The target is an RNA methyltransferase from Streptophytina, possibly a single domain of the full protein. Its binding site spans helices, strands and loops, and presents nonpolar side chains alongside charged residues and exposed backbone.

Target sequence: MPIRVLTVGKKRSQGTQLLVEEYKEKLSYYCGVEDTLIKSNPKLTSDVKVQIEAEDTAMMQQLKAEDFVVVLDENGKDVISEQIADLIGDAGNTGSSRLTFCIGGPYGLGVQVRERADATIRLSSLVLNHQVALIVLMEQLYRAWTIIKGQKYHH

Starting binder, an 88-residue minibinder: MPLSNPAAFEEIRRELNELRRKYAGNLALQLSADHAEEVARRLFASDDPGEIERLKEQIREAAERWSGRSKAFRELAGIYRRALELAS

Here is the predicted structure of the unmutated complex.
Amino acid sequence: MPIRVLTVGKKRSQGTQLLVEEYKEKLSYYCGVEDTLIKSNPKLTSDVKVQIEAEDTAMMQQLKAEDFVVVLDENGKDVISEQIADLIGDAGNTGSSRLTFCIGGPYGLGVQVRERADATIRLSSLVLNHQVALIVLMEQLYRAWTIIKGQKYHH
Amino acid sequence: MPLSNPAAFEEIRRELNELRRKYAGNLALQLSADHAEEVARRLFASDDPGEIERLKEQIREAAERWSGRSKAFRELAGIYRRALELAS
């Protein structure tokens, strides 16, 4: 099953982009992986509600009906690495054709994306900015595949 | 005459718990049932007609998507359709 990661944010730093590319290369051994950056504050507004709504609409345009959509949210279910591996394995049995993770911008995900979601998880009790959250997610996706394949990376 | 309906939420929660037990080894279903429970909680706790109609539309759309998926997700769609019936 192909995996896609959608992140609301500003242009990534060169260091962040290099790490993302490294994880995509490692993940490509196991599955098709795409990441897409959705521009934060596309209307260039000071109104937080208008910013959230615009980012929400832009993210919704990237989601397809056949996606199994997982949002990352501070109120989501806490998960460990083995559960992320279970999710990847189970996603193929949902009847969905793509597993899509959504990471919100500084003010979080909007209502449309949250209610489109098929699942809501939390990767850390710590507050993470979106670039760090993306890197953490990609490491966990790689680790999850090593669990699925019985490799010794995860201990 | 409040629009909220805690008795309907408790019915939906019971059905979701039965589904969780039936599919205990399916984490994707467990996570989606948790999400569905939160949506149902908001639906039946709300007194805002605009919020209620938005949540009902989202439930209808999710039930339609899930109806074309695995057996477990078709059963989850059925519970969402019951939530719509109870909210009408």

All structures and effects on binding described here come from a structure prediction model and should be read as plausible estimates, not measurements.

In the starting complex, binder helix 2 lies across target Phe68, Lys77, Leu87 and Ile121. Binder helix 3 runs past target Glu115, Arg116 and Asp118, and the following loop and helix 4 reach target Thr94. Each step makes one mutation in the reference, the best design so far, which is initially the starting binder.

## Step 1: Asp34 to Thr

Mutating Asp34 to Thr in binder helix 2 is predicted to leave binding about the same. The aspartate forms a salt bridge with target Lys77, whereas threonine makes no lasting contact. The bridge appears to contribute little, as is common for ion pairs that compete with water. The reference is unchanged.

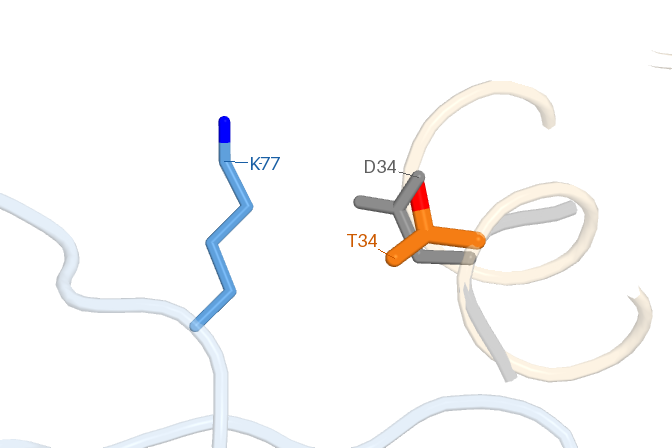
Asp34 to Thr beside target Lys77, with the old side chain in gray, the new one in orange and the target residue in blue. The close-ups each come from a single predicted structure, whose polar contacts are dashed; some don't hold up in repeat predictions, and the text doesn't count them.

## Step 2: Ala28 to Glu

With Ala28 mutated to Glu, the design is expected to be a far weaker binder. In helix 2, the alanine rests against target Phe68 and Asp90; the glutamate variant cannot be placed reliably on the target. A carboxylate here would probably be both partly buried and repelled by that aspartate. Alanine is retained.

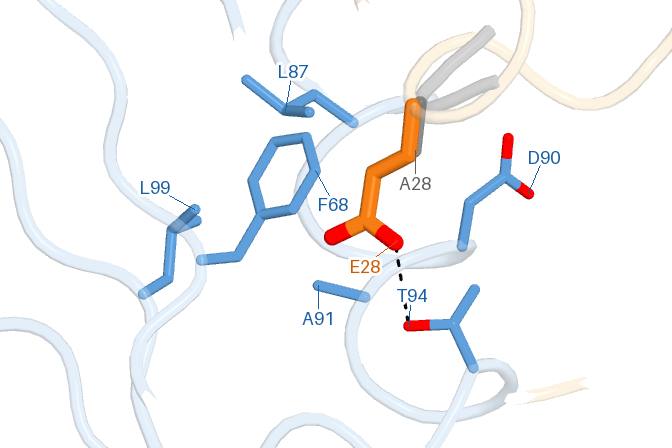
Ala28 to Glu, with target Phe68, Leu87, Asp90 and Thr94.

## Step 3: His35 to Trp

The predicted effect of His35 to Trp, also in helix 2, is neutral. Both side chains hydrogen-bond to the backbone of target Ala117, but the larger ring lies against target Thr120 instead of Ala117 and Asp118. Elsewhere, binder Ser70 gains a hydrogen bond to the target Asn93 backbone, while binder Leu31 and Arg65 lose some packing. These changes may offset one another, and the mutation is not kept.

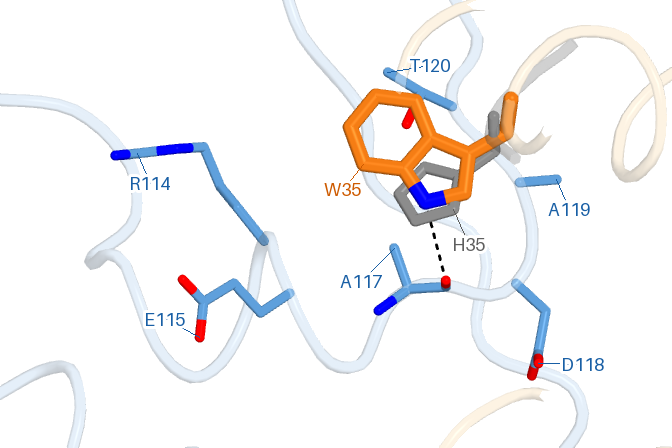
His35 to Trp, with target Ala117, Asp118 and Thr120.

## Step 4: Ala28 to Val

Ala28 to Val is expected neither to help nor to hurt. Valine preserves the contacts with target Phe68 and Asp90 and also reaches Leu87 and Thr94, although binder Leu31 loses touch with target Leu87. The position evidently accepts a little more nonpolar bulk, suggesting that the difficulty with glutamate lies in its charge or length. The reference keeps alanine.

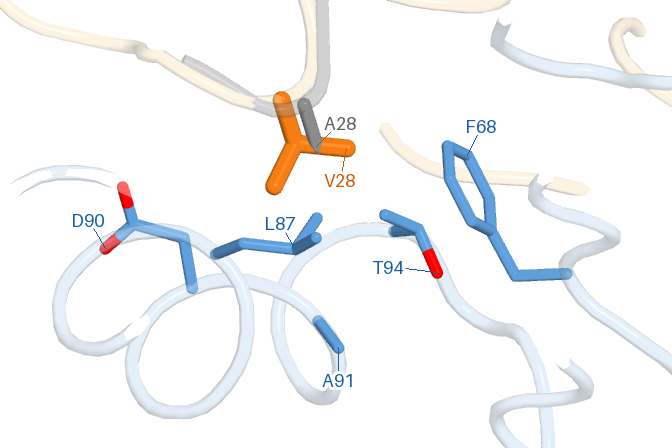
Ala28 to Val, with target Phe68, Leu87, Asp90 and Thr94.

## Step 5: Arg69 to Ser

Arg69 to Ser, in the loop after binder helix 3, is predicted to impair binding. Arginine forms a salt bridge with target Asp118 and hydrogen-bonds to target Ser96 and the backbone of Ala65 and Asp67. Serine bonds instead to the backbone of target Thr94 and Gly95, and binder Leu27, Ala28 and Arg65 also lose contacts. The short side chain seems unable to replace a network that ties separate target segments together, and arginine stays.

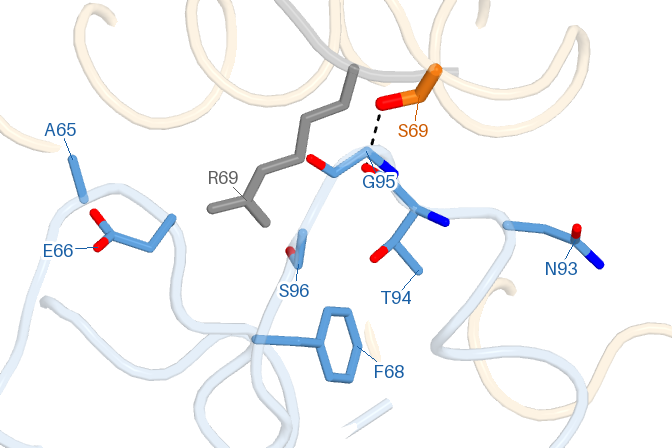
Arg69 to Ser, with target Ala65, Thr94, Gly95 and Ser96.

## Step 6: Leu27 to Trp

After mutation of Leu27 to Trp, the design is about as likely to bind, by the model. This helix 2 residue still lies along target Gln83, Asp86 and Leu87 and keeps its backbone hydrogen bond to target Asp90. Tryptophan adds contact with target Lys77 and a hydrogen bond to the Gln83 backbone, while binder Ala28 loses its packing against target Asp90. The added contacts bring no net predicted gain, so leucine remains.

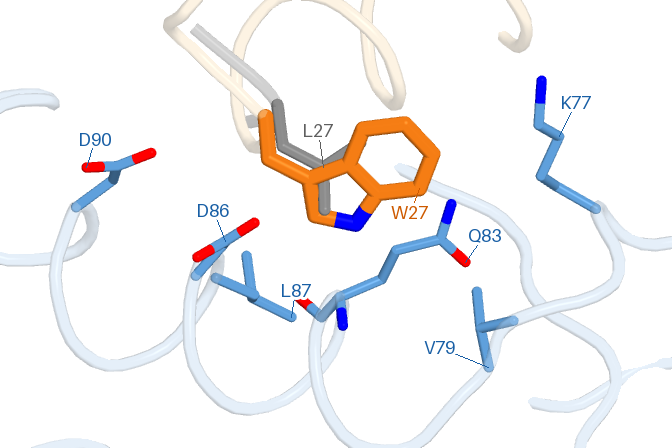
Leu27 to Trp, with target Lys77, Gln83, Asp86, Leu87 and Asp90.

## Step 7: Leu31 to Val

Shortening Leu31 to Val is expected to hurt. From helix 2, leucine reaches into a largely nonpolar patch formed by target Lys77, Leu87, Ala119 and Ile121. Valine still meets Lys77 and Ala119 but falls short of Leu87 and Ile121, probably leaving the patch underfilled. The mutation is discarded.

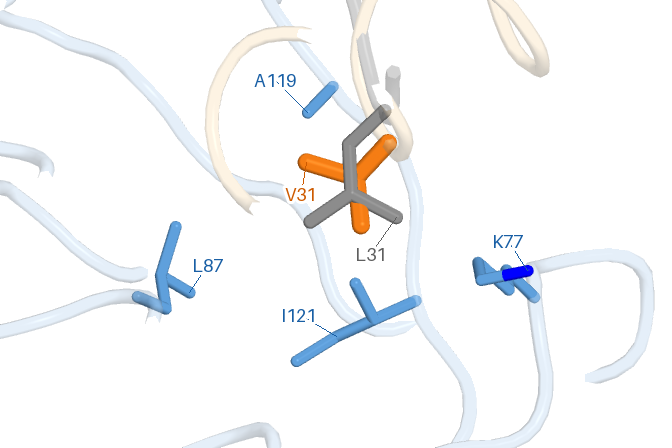
Leu31 to Val, with target Lys77, Leu87, Ala119 and Ile121.

## Step 8: Leu31 to Phe

For Leu31 to Phe, the predicted effect is negative. The ring retains target Leu87 and Ile121 but exchanges Lys77 and Ala119 for Val79 and Gln83. Despite some new contacts elsewhere, binder Leu27 and Ala28 lose packing, and binder Arg54 loses its salt bridge to target Glu115. Taken with the valine result, this suggests that the patch selects for shape as well as hydrophobicity. Leucine is retained.

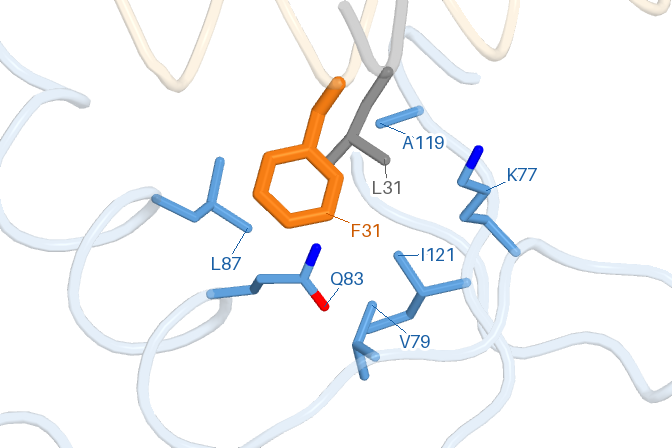
Leu31 to Phe, with target Val79, Gln83, Leu87 and Ile121.

## Step 9: Leu31 to Arg

Leu31 to Arg makes the design far less likely to bind, by the model. No dependable binding arrangement emerges, so the new contacts cannot be described. A likely cause is the cost of putting a charge where leucine meets target Leu87 and Ile121, close to the positive target Lys77. The reference stands.

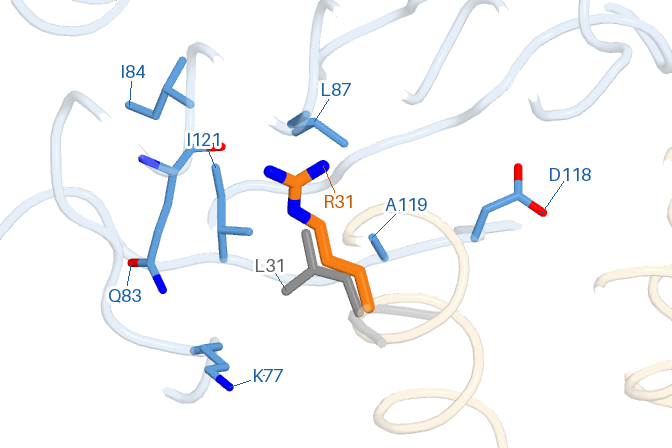
Leu31 to Arg, superimposed on the reference pose, with target Lys77, Leu87, Ala119 and Ile121.

## Step 10: Asp34 to Asn

No appreciable change in binding is predicted for Asp34 to Asn. The amide is similar in size to aspartate but uncharged, and the salt bridge with target Lys77 gives way to a glancing contact. As with threonine, the charge seems dispensable. The mutation is not carried forward.

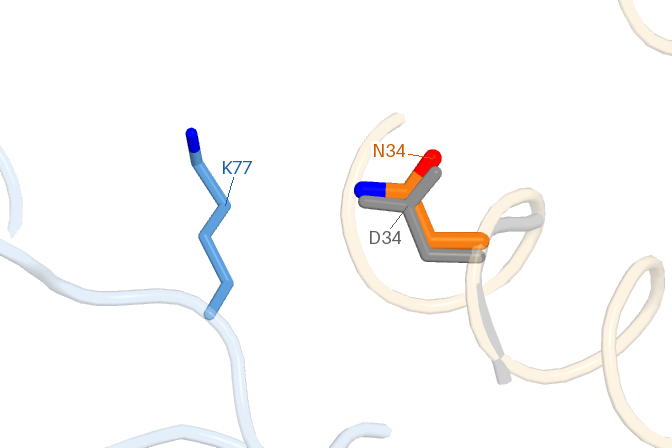
Asp34 to Asn beside target Lys77.

## Step 11: Arg65 to Asp

Arg65 to Asp, in binder helix 3, is predicted to impair binding severely. Arginine lies against target Ala65 and Arg116 and hydrogen-bonds to the backbone of the latter, despite their like charges. The aspartate variant has no well-defined position on the target. Its side chain is presumably too short for these contacts, cannot donate the hydrogen bond and may be repelled by target Asp118. Arginine is kept.

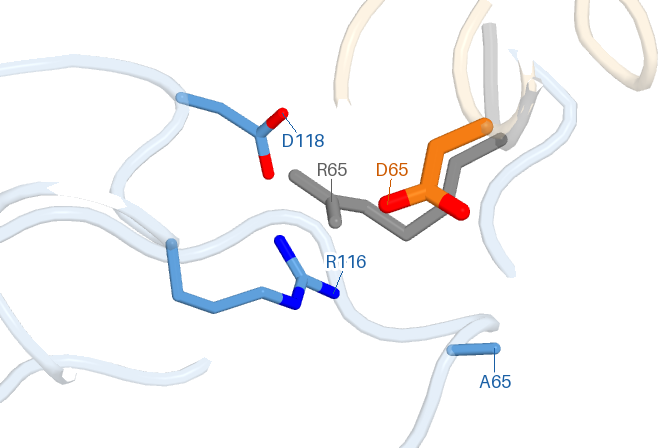
Binder Arg65 to Asp, with target Ala65, Arg116 and Asp118.

## Step 12: Arg69 to Gln

The Arg69 to Gln variant is expected to be a weaker binder. Glutamine still touches target Thr94 and hydrogen-bonds to Ser96, but the salt bridge to target Asp118 and the bonds to the Ala65 and Asp67 backbone disappear. Serine loses these same interactions, which points to a need for the reach and charged tip of arginine. The reference is unchanged.

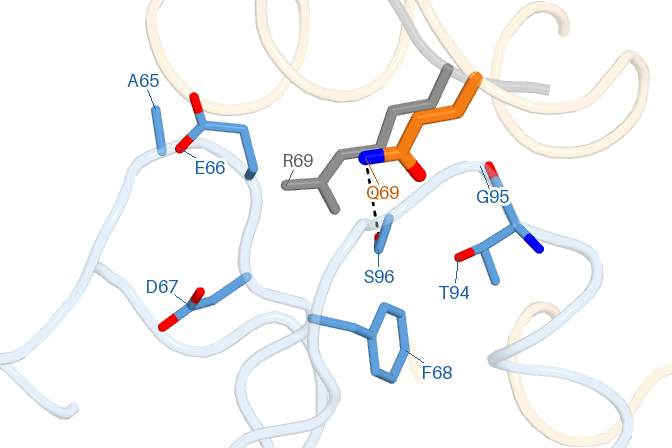
Arg69 to Gln, with target Ala65, Asp67, Thr94 and Ser96.

## Step 13: Gln58 to Ala

Gln58 to Ala, in binder helix 3, is expected to help. Glutamine rests against target Glu115, which alanine only grazes, so the contacts do not explain the gain. Alanine may stabilize the helix or ease crowding where binder Arg42 and Arg54 pair with that glutamate. This variant becomes the reference.

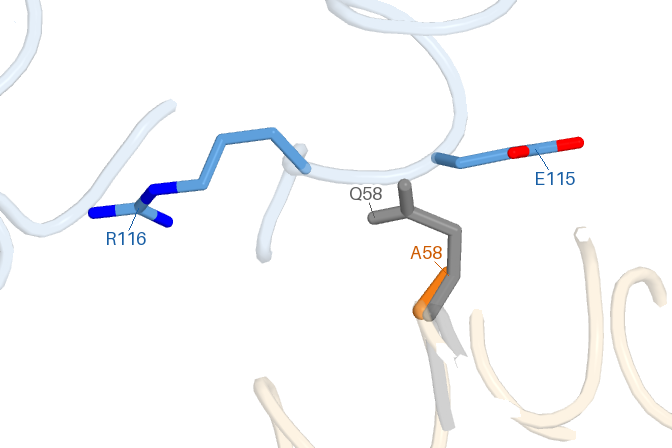
Gln58 to Ala, with target Glu115 and Arg116.

## Step 14: Arg65 to Ser

In the reference carrying Ala58, the predicted effect of Arg65 to Ser is strongly negative. Serine hydrogen-bonds to the backbone of target Ala65, but gives up the packing against target Ala65 and Arg116 and the bond to the Arg116 backbone. Since a neutral and an acidic replacement both fare poorly, the loss of arginine's long-reaching contacts is the likely common cause. The mutation is dropped.

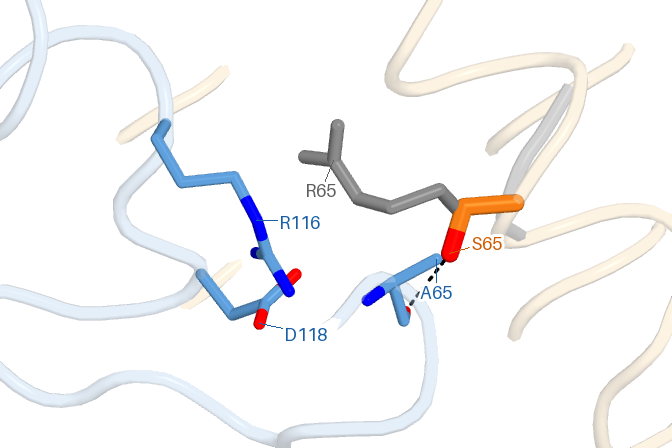
Binder Arg65 to Ser, with target Ala65, Arg116 and Asp118.

## Step 15: Ser67 to Ala

Mutating binder Ser67 to Ala leaves predicted binding essentially unchanged. Neither side chain at this helix 3 position makes a persistent contact with the target. Binder His35 gains contact with target Glu115, without evident benefit, and the reference keeps serine.

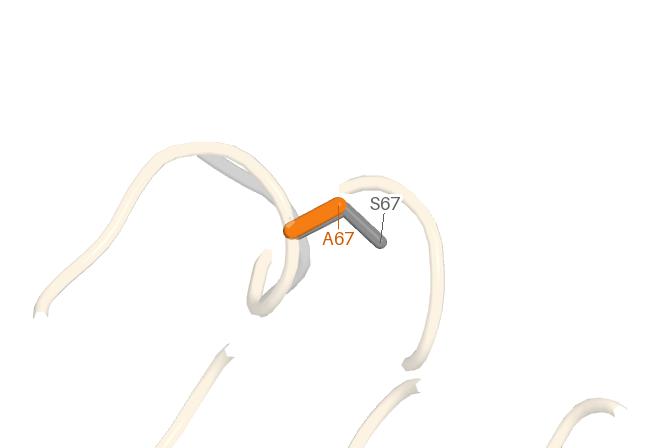
Binder Ser67 to Ala, with no target residue near enough to be drawn.

## Step 16: His35 to Lys

The His35 to Lys variant is expected to bind about as well as the reference. Lysine preserves the hydrogen bond to the target Ala117 backbone and adds one to that of Arg114. However, the packing of the histidine ring is lost, and binder Arg42 and Leu55 disengage from target Glu115. Histidine, tryptophan and lysine all bond to target Ala117, which may explain the tolerance at this position. Histidine stays.

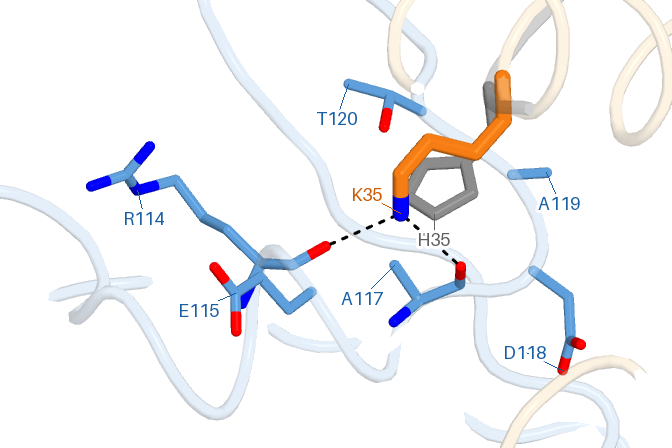
His35 to Lys, with target Arg114, Glu115, Ala117 and Asp118.

## Step 17: Phe73 to Tyr

Phe73 to Tyr, in binder helix 4, is predicted to improve binding. Both rings sit against target Phe68 and Thr94, and the added hydroxyl shows no hydrogen bond to the target, so the local contacts leave the gain unexplained. Farther away, binder His35 trades packing against target Asp118 for contact with Glu115 and a bond to its backbone, while binder Leu27 and Arg69 lose some packing. A small shift in how the binder sits may be responsible. This variant becomes the reference.

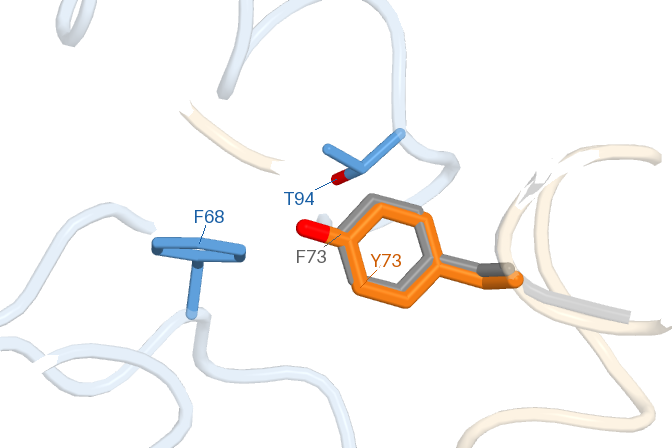
Phe73 to Tyr, with target Phe68 and Thr94.

## Final design and interface preferences

The best design overall combines Gln58 to Ala with Phe73 to Tyr and is expected to be a far stronger binder than the starting design.

Final sequence: MPLSNPAAFEEIRRELNELRRKYAGNLALQLSADHAEEVARRLFASDDPGEIERLKEAIREAAERWSGRSKAYRELAGIYRRALELAS

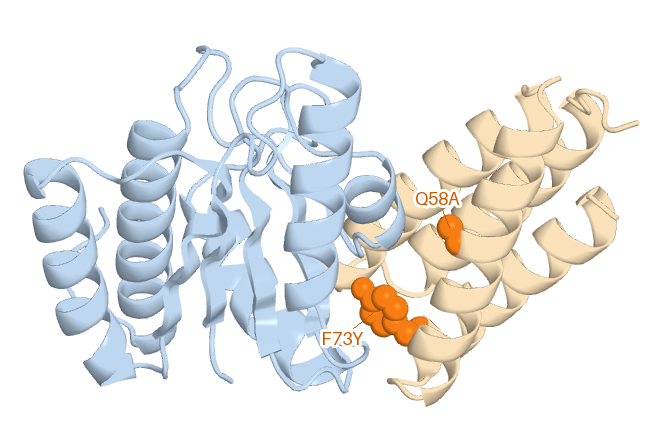
The final complex, with the target in pale blue, the binder in pale orange and the side chains of binder Ala58 and Tyr73 as orange spheres.

The predictions favor a binder that fits closely over the nonpolar surface formed by target Phe68, Leu87, Ala119 and Ile121. Leucine is preferred at binder position 31 over shorter, aromatic or charged replacements, and position 28 suits a small nonpolar residue such as alanine or valine. Tyrosine is favored over phenylalanine at binder position 73, against target Phe68 and Thr94.

On the polar side of the site, the predictions favor arginine at binder positions 65 and 69, where it reaches exposed target backbone and, from position 69, pairs with target Asp118. Alanine is preferred to glutamine at binder position 58, facing target Glu115. Binder positions 27, 34, 35 and 67 tolerate the substitutions tried, although every side chain tried at 35 can donate a hydrogen bond.

By these predictions, the changes most to be avoided are an acidic residue at binder position 28, a basic one at 31 and a short one at 65. Neither adding contacts nor removing an apparent like-charge conflict is enough, in itself, to improve predicted binding.